Client: The target is an HNH nuclease domain-containing protein from Staphylococcus.

Target sequence: MIDDINYKDVNDRKRFYKKREWKDIKAIRREIDNGECQWCKANGKVVTSKDTRLIVHHKQELKDRPDLALDIDNLVTVCFACHENHHNRNIYKKKKENWNDEWW

Starting nanobody, numbered sequentially along the chain: QVQLQESGGGLVQPGGSLRLSCAASGFTLSDDAMSWVRQAPGEGREWVSSIMRGSGLTYYADSVKGRFTIARDNVKNTLYLLMDSLKSDDTAVYYCARSEILRGGRVRTYWGQGTQVTVSS

Predicted complex (target, then binder):
Amino acid sequence: MIDDINYKDVNDRKRFYKKREWKDIKAIRREIDNGECQWCKANGKVVTSKDTRLIVHHKQELKDRPDLALDIDNLVTVCFACHENHHNRNIYKKKKENWNDEWW
Amino acid sequence: QVQLQESGGGLVQPGGSLRLSCAASGFTLSDDAMSWVRQAPGEGREWVSSIMRGSGLTYYADSVKGRFTIARDNVKNTLYLLMDSLKSDDTAVYYCARSEILRGGRVRTYWGQGTQVTVSS
Repeated sequence: MIDDINYKDVNDRKRFYKKREWKDIKAIRREIDNGECQWCKANGKVVTSKDTRLIVHHKQELKDRPDLALDIDNLVTVCFACHENHHNRNIYKKKKENWNDEWW
Repeated sequence: QVQLQESGGGLVQPGGSLRLSCAASGFTLSDDAMSWVRQAPGEGREWVSSIMRGSGLTYYADSVKGRFTIARDNVKNTLYLLMDSLKSDDTAVYYCARSEILRGGRVRTYWGQGTQVTVSS
């Protein structure tokens, strides 16, 4: 975990995603996952950044397990659609922000 | 111009050791996350090991933990993979990979040409 982050505070968790440590480990996770959505791969589909934006997702949420924030085995590369289906948040994200690797 | 050049591959007996090198030019190797990735004949690419910038924290695939060591020499701008206790399953072309973080958090990966490691009795 990064010691200067208050993981109980939603706004402070946003600072985590801007940290160099996060950017470095998500680059590694993207490499591990061969630049492909792992949840689409489990369904027999190949989805890459050519098709849609990819997200590096924390399996155990940052607020619940800050000790796993930089644990490579707690990360997975997923596409935007798979990430939305996981959280059951289809239409509630219609106010588009640029999705990038800073979202969990 | 970013270039990555792997060397040090070869034919070894099971249980043997090799040291792979990746000479980097066009960037400072310690400024980025660096990885080793391998590809066996007829297989997809398999991530092997990574080293983070700054901290130098290292990560290893379960299949190589305890046998391989990733290291970097900032004076020579060179990445290493020290491979011990080699097995036939380690036979592959080994690639050095640089992960550059772009604006917006996207990642661009640069690859070397690869070096062949063959473990055969």

Consultant: All structures and binding effects here are predicted by computation rather than measured.

Client: In the first round, does the nanobody's A33W variant hold onto the target as well as before?

Consultant: No, it is predicted to hold on less well. A33, in the binder's CDR1, rests against target I28 on a helix. With tryptophan there is no reliable binding pose, which suggests that the ring is too large for the space. The starting design remains the parent, on which the next variant is built.

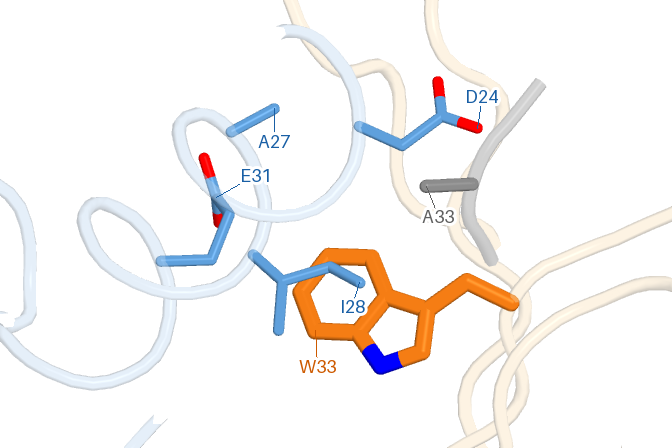
A33W is shown with the old side chain in gray, the new one in orange, and target D24, A27, I28 and E31 in blue. Dashes in these pictures mark polar contacts in a single prediction; the description keeps to bonds found in a majority of the models.

Client: M52S together with R106Y would impair recognition of the target. True?

Consultant: Not true; predicted recognition improves. In CDR2, M52 lies against target E21, whereas serine just grazes target I28. In CDR3, R106 has no lasting contact, and tyrosine only brushes target R30 and S49. A shorter residue at 52 may relieve crowding, but this round cannot separate the two substitutions. Both enter the new parent.

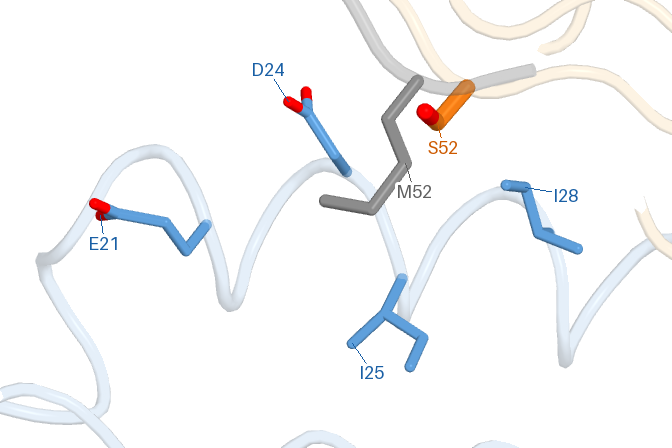
M52S is shown with target E21, D24, I25 and I28.

Client: Would I101V with R103E tighten or loosen the grip?

Consultant: Neither, the predictions say. In CDR3, I101 meets target K26 and A27, while valine meets target K23 instead, perhaps an even trade. Binder position 103 makes no stable contact with either charge, which may be why the reversal is tolerated. The parent stays.

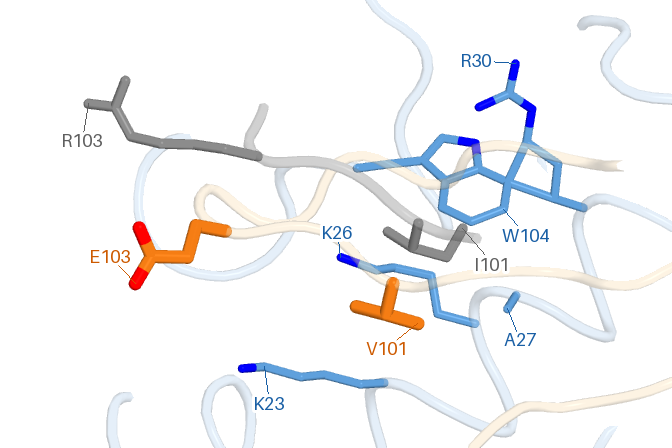
I101V and R103E are shown with target K23, K26, A27 and R30.

Client: The G104W variant and the parent bind about equally. True or false?

Consultant: True, about equally as modelled. The backbone of binder G104 hydrogen-bonds to the target's R53, and tryptophan lies against that same arginine instead. One interaction seems to replace another, so the substitution is not kept.

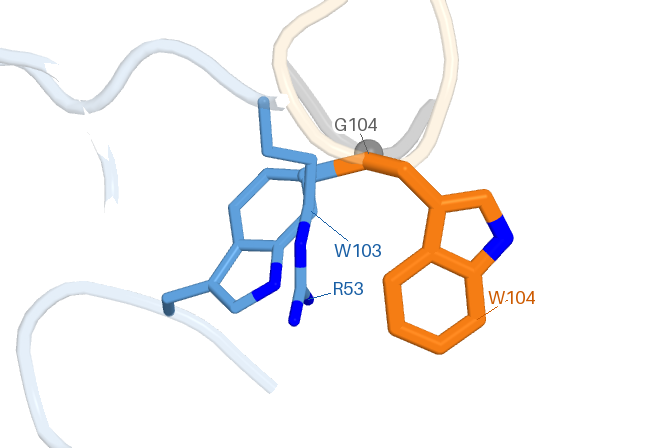
G104W is shown with the target's R53 and W103.

Client: If the binder carried A33D, would binding get stronger?

Consultant: No, it is predicted to weaken sharply. Alanine touches target I28, but the aspartate variant has no dependable pose. Burying a carboxylate beside isoleucine is probably costly because it sheds water without gaining a polar partner. The parent keeps alanine.

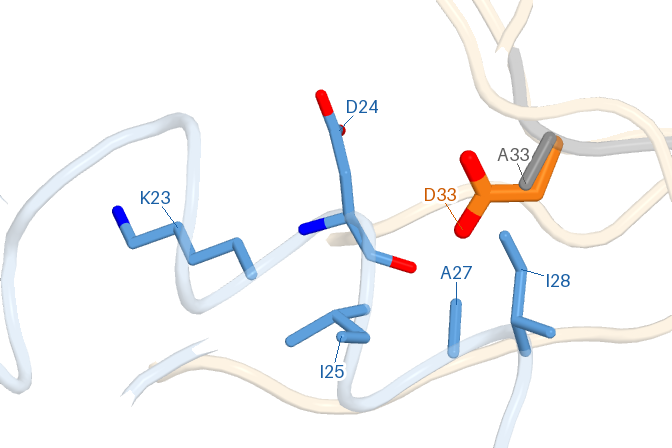
A33D is overlaid on the parent's pose, with target D24, A27 and I28 nearby.

Client: Following S35N and I51V, how does the binder compare with the parent?

Consultant: It is predicted to bind worse. Binder S35 lightly touches target E31, and binder I51 grazes target I28. The variant cannot be placed with confidence, and such faint contacts do not reveal which substitution is responsible. Neither is kept.

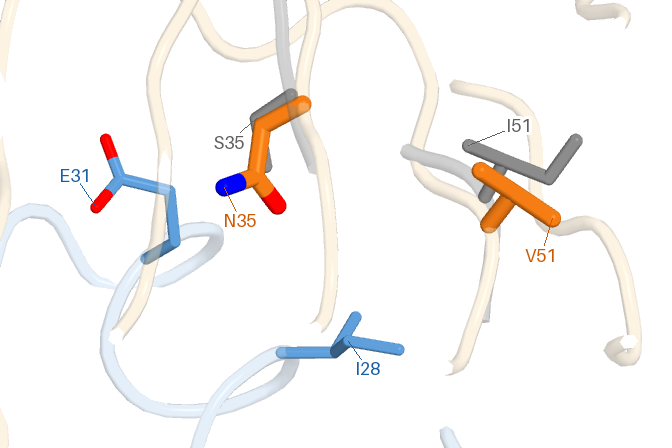
S35N and I51V are shown with target I28 and E31.

Client: Does the Y59T variant hold on as well as the parent?

Consultant: No, its predicted hold is far weaker. Y59 in CDR2 covers target I28 on the helix and target I72 in a loop. Threonine is probably too short to span these hydrophobic side chains, and no convincing pose emerges. Tyrosine stays.

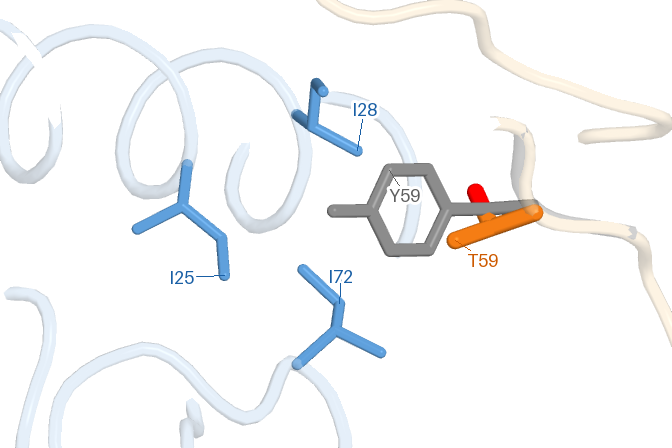
Y59T is overlaid on the parent's pose beside target I25, I28 and I72.

Client: S99L would impair recognition. Is that true?

Consultant: Not true; computed recognition improves greatly. S99 in CDR3 hardly reaches target A27 and E31, whereas leucine packs against both and against target I28. It plausibly fills a gap along the helix with nonpolar surface. Elsewhere, binder S35 gains a hydrogen bond to target E31, binder W47 meets target I28, and binder S52 meets target D24, although binder V37 loses target E31. This variant becomes the parent.

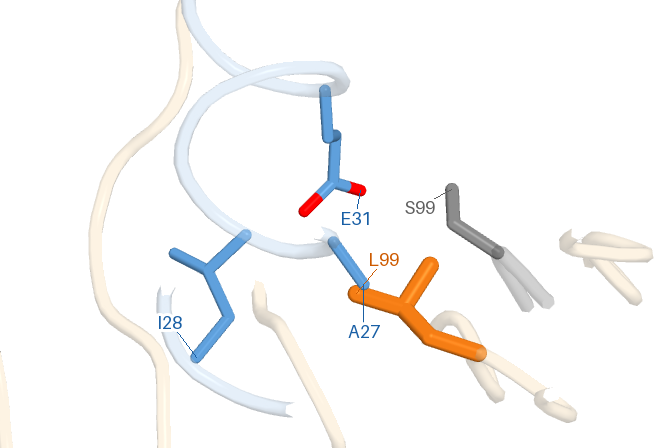
S99L is shown with target A27, I28 and E31.

Client: Would S52Y tighten or loosen the grip?

Consultant: Loosen it considerably, by prediction. Binder S52 now sits against target D24, and with tyrosine the complex has no trustworthy pose. The likely reason is that this part of CDR2 lies too close to the helix to admit a ring. Serine is retained.

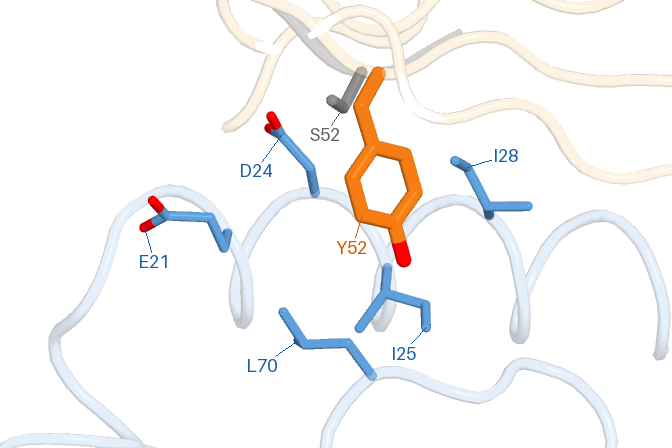
S52Y is shown with target E21, D24, I25, I28 and L70.

Client: The Y106R variant and the parent bind about equally. True or false?

Consultant: True, their predicted binding is about equal. Binder Y106 has no persistent contact in this parent, and arginine only skims target R30. Since undoing R106Y changes so little, M52S probably accounts for the gain in the second round, though the background now also contains L99. The parent keeps Y106.

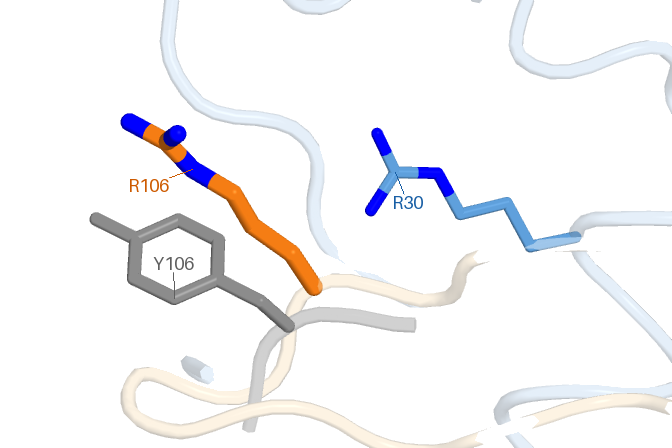
Y106R is shown with target R30.

Client: If the binder carried S50N, would it bind more strongly?

Consultant: No, binding is expected to become much weaker. S50 in CDR2 sits directly against target I28. The asparagine variant has no reliable pose, perhaps because a larger, polar amide fits poorly against that hydrophobic side chain. The parent is unchanged.

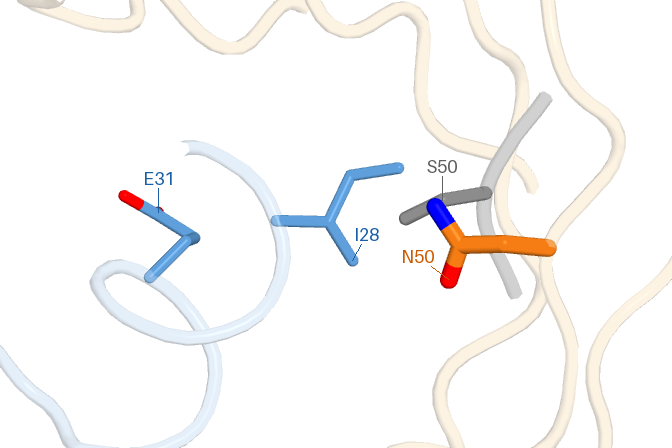
S50N is shown with target I28 and E31.

Client: Following V107A, how does binding compare with the parent's?

Consultant: It is comparable in the predictions. V107 in CDR3 leans on target A27, which alanine scarcely reaches, and binder I101 also loses its packing against target K23 and A27. These contacts apparently contribute little. The parent keeps valine.

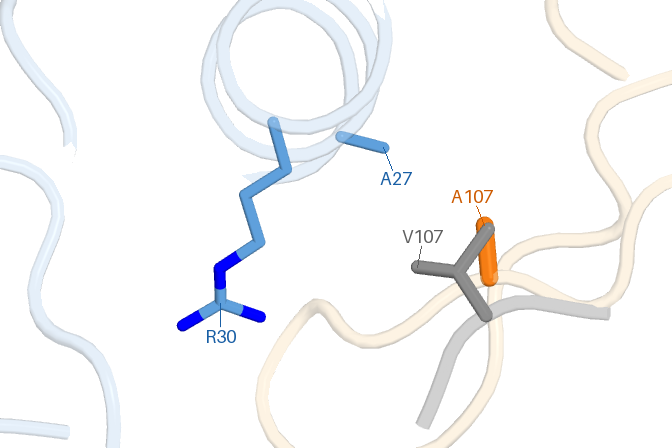
V107A is shown with target A27 and R30.

Client: Does the S50K variant hold onto the target as well as before?

Consultant: No, it is predicted to hold on far less well. Serine fits against target I28, while lysine leaves the binder without a credible pose. Acidic target residues are nearby, but a long, charged chain presumably has no room here. Together with S50N, this suggests that binder position 50 needs to be small, and serine stays.

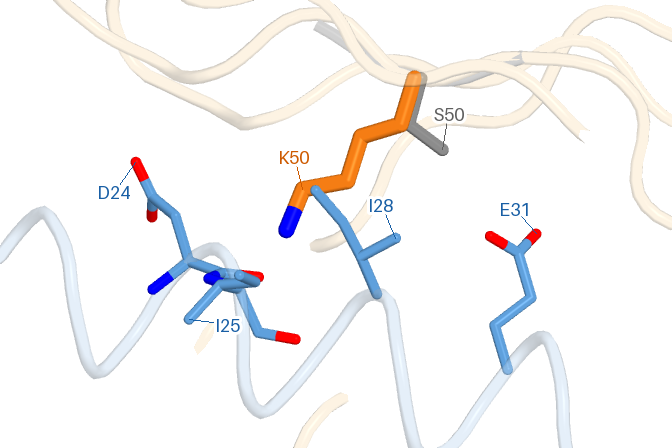
S50K is overlaid on the parent's pose near target D24, I25, I28 and E31.

Client: In the current parent, with L99 present, A33D would impair recognition. True?

Consultant: True, predicted recognition is severely impaired. Binder A33 now touches target D24 as well as I28, and aspartate again yields no dependable pose. Repulsion from target D24 may add to the cost of burying a charge. The substitution is dropped.

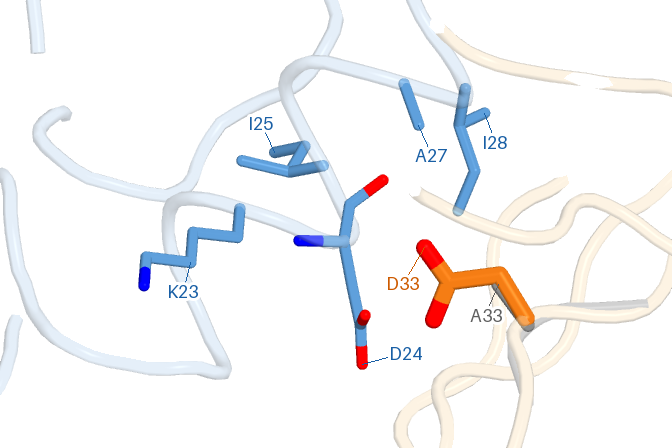
A33D is overlaid on the current parent's pose near target D24, A27 and I28.

Client: Would L99I with I101V tighten or loosen the grip?

Consultant: Likely neither, as modelled. Isoleucine at binder 99 meets target A27, I28 and E31 just as leucine does, while valine at 101 only brushes target K23 and A27, where I101 packs. Binder L57 gains contact with target E21, but binder S35 loses its hydrogen bond to target E31 and binder W47 loses target I28. Either branched hydrophobic residue seems to serve at 99. The parent stands.

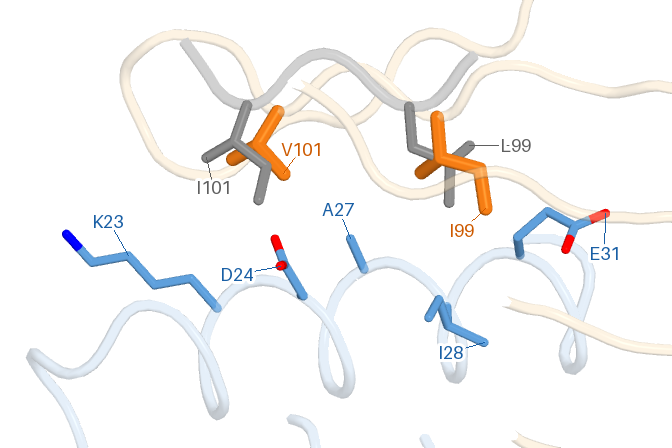
L99I and I101V are shown with target K23, D24, A27, I28 and E31.

Client: The Y59F variant binds about as well as the parent. True or false?

Consultant: True, according to the predictions. Both rings lie against target I25, I28 and I72. Given the large loss with threonine, the ring appears to do the work and the hydroxyl seems dispensable. The parent retains Y59.

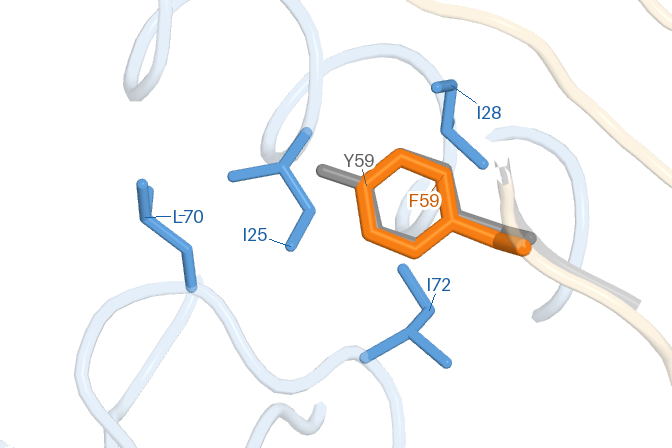
Y59F is shown with target I25, I28, L70 and I72.

Client: If the binder carried A33V, would binding get stronger?

Consultant: Yes, it is predicted to get stronger. Valine touches target D24 and I28, as alanine does, while binder L99 loses target I28 and binder I101 loses target K23. The contacts alone do not explain the gain. Valine may fill the space more snugly, without the bulk of tryptophan or the charge of aspartate. It is carried forward.

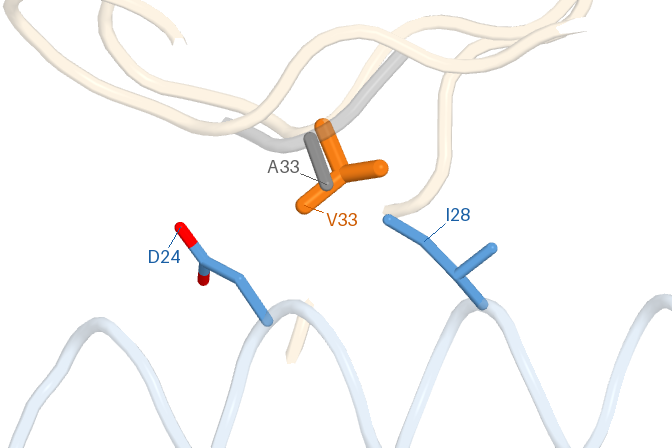
A33V is shown with target D24 and I28.

Client: Which design ranks best overall?

Consultant: The one carrying A33V, M52S, S99L and R106Y, which is predicted to bind far better than the starting nanobody.

Its sequence: QVQLQESGGGLVQPGGSLRLSCAASGFTLSDDVMSWVRQAPGEGREWVSSISRGSGLTYYADSVKGRFTIARDNVKNTLYLLMDSLKSDDTAVYYCARLEILRGGYVRTYWGQGTQVTVSS

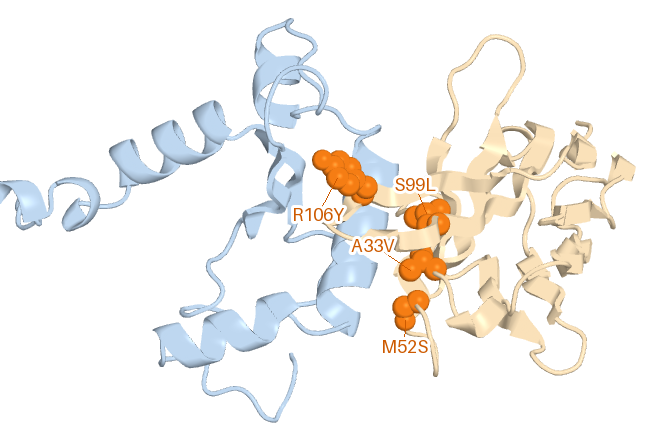
The whole final complex is shown with the target in pale blue, the binder in pale orange, and the side chains that differ from the start as orange spheres.

Client: What does this target want from a binder?

Consultant: The predictions favor close, largely nonpolar packing around target I28 and its helical neighbors. On the binder, that means a modest hydrophobic residue at 33, with valine the best tried, leucine or isoleucine at 99, an aromatic ring at 59, and small serines at 50 and 52. Framework W47 adds packing against target I28 and I32.

Polar contacts surround this patch in the final model: binder S35 hydrogen-bonds to target E31, and binder R53 and K65 form salt bridges with target D24 and D73, respectively, though no round isolates their value. Binder positions 101, 103, 104, 106 and 107 tolerate the substitutions tried. The predictions favor avoiding negative charge or a very large ring at 33, bulky residues at 50 and 52, short polar side chains at 59 and 99, and the combination of S35N with I51V.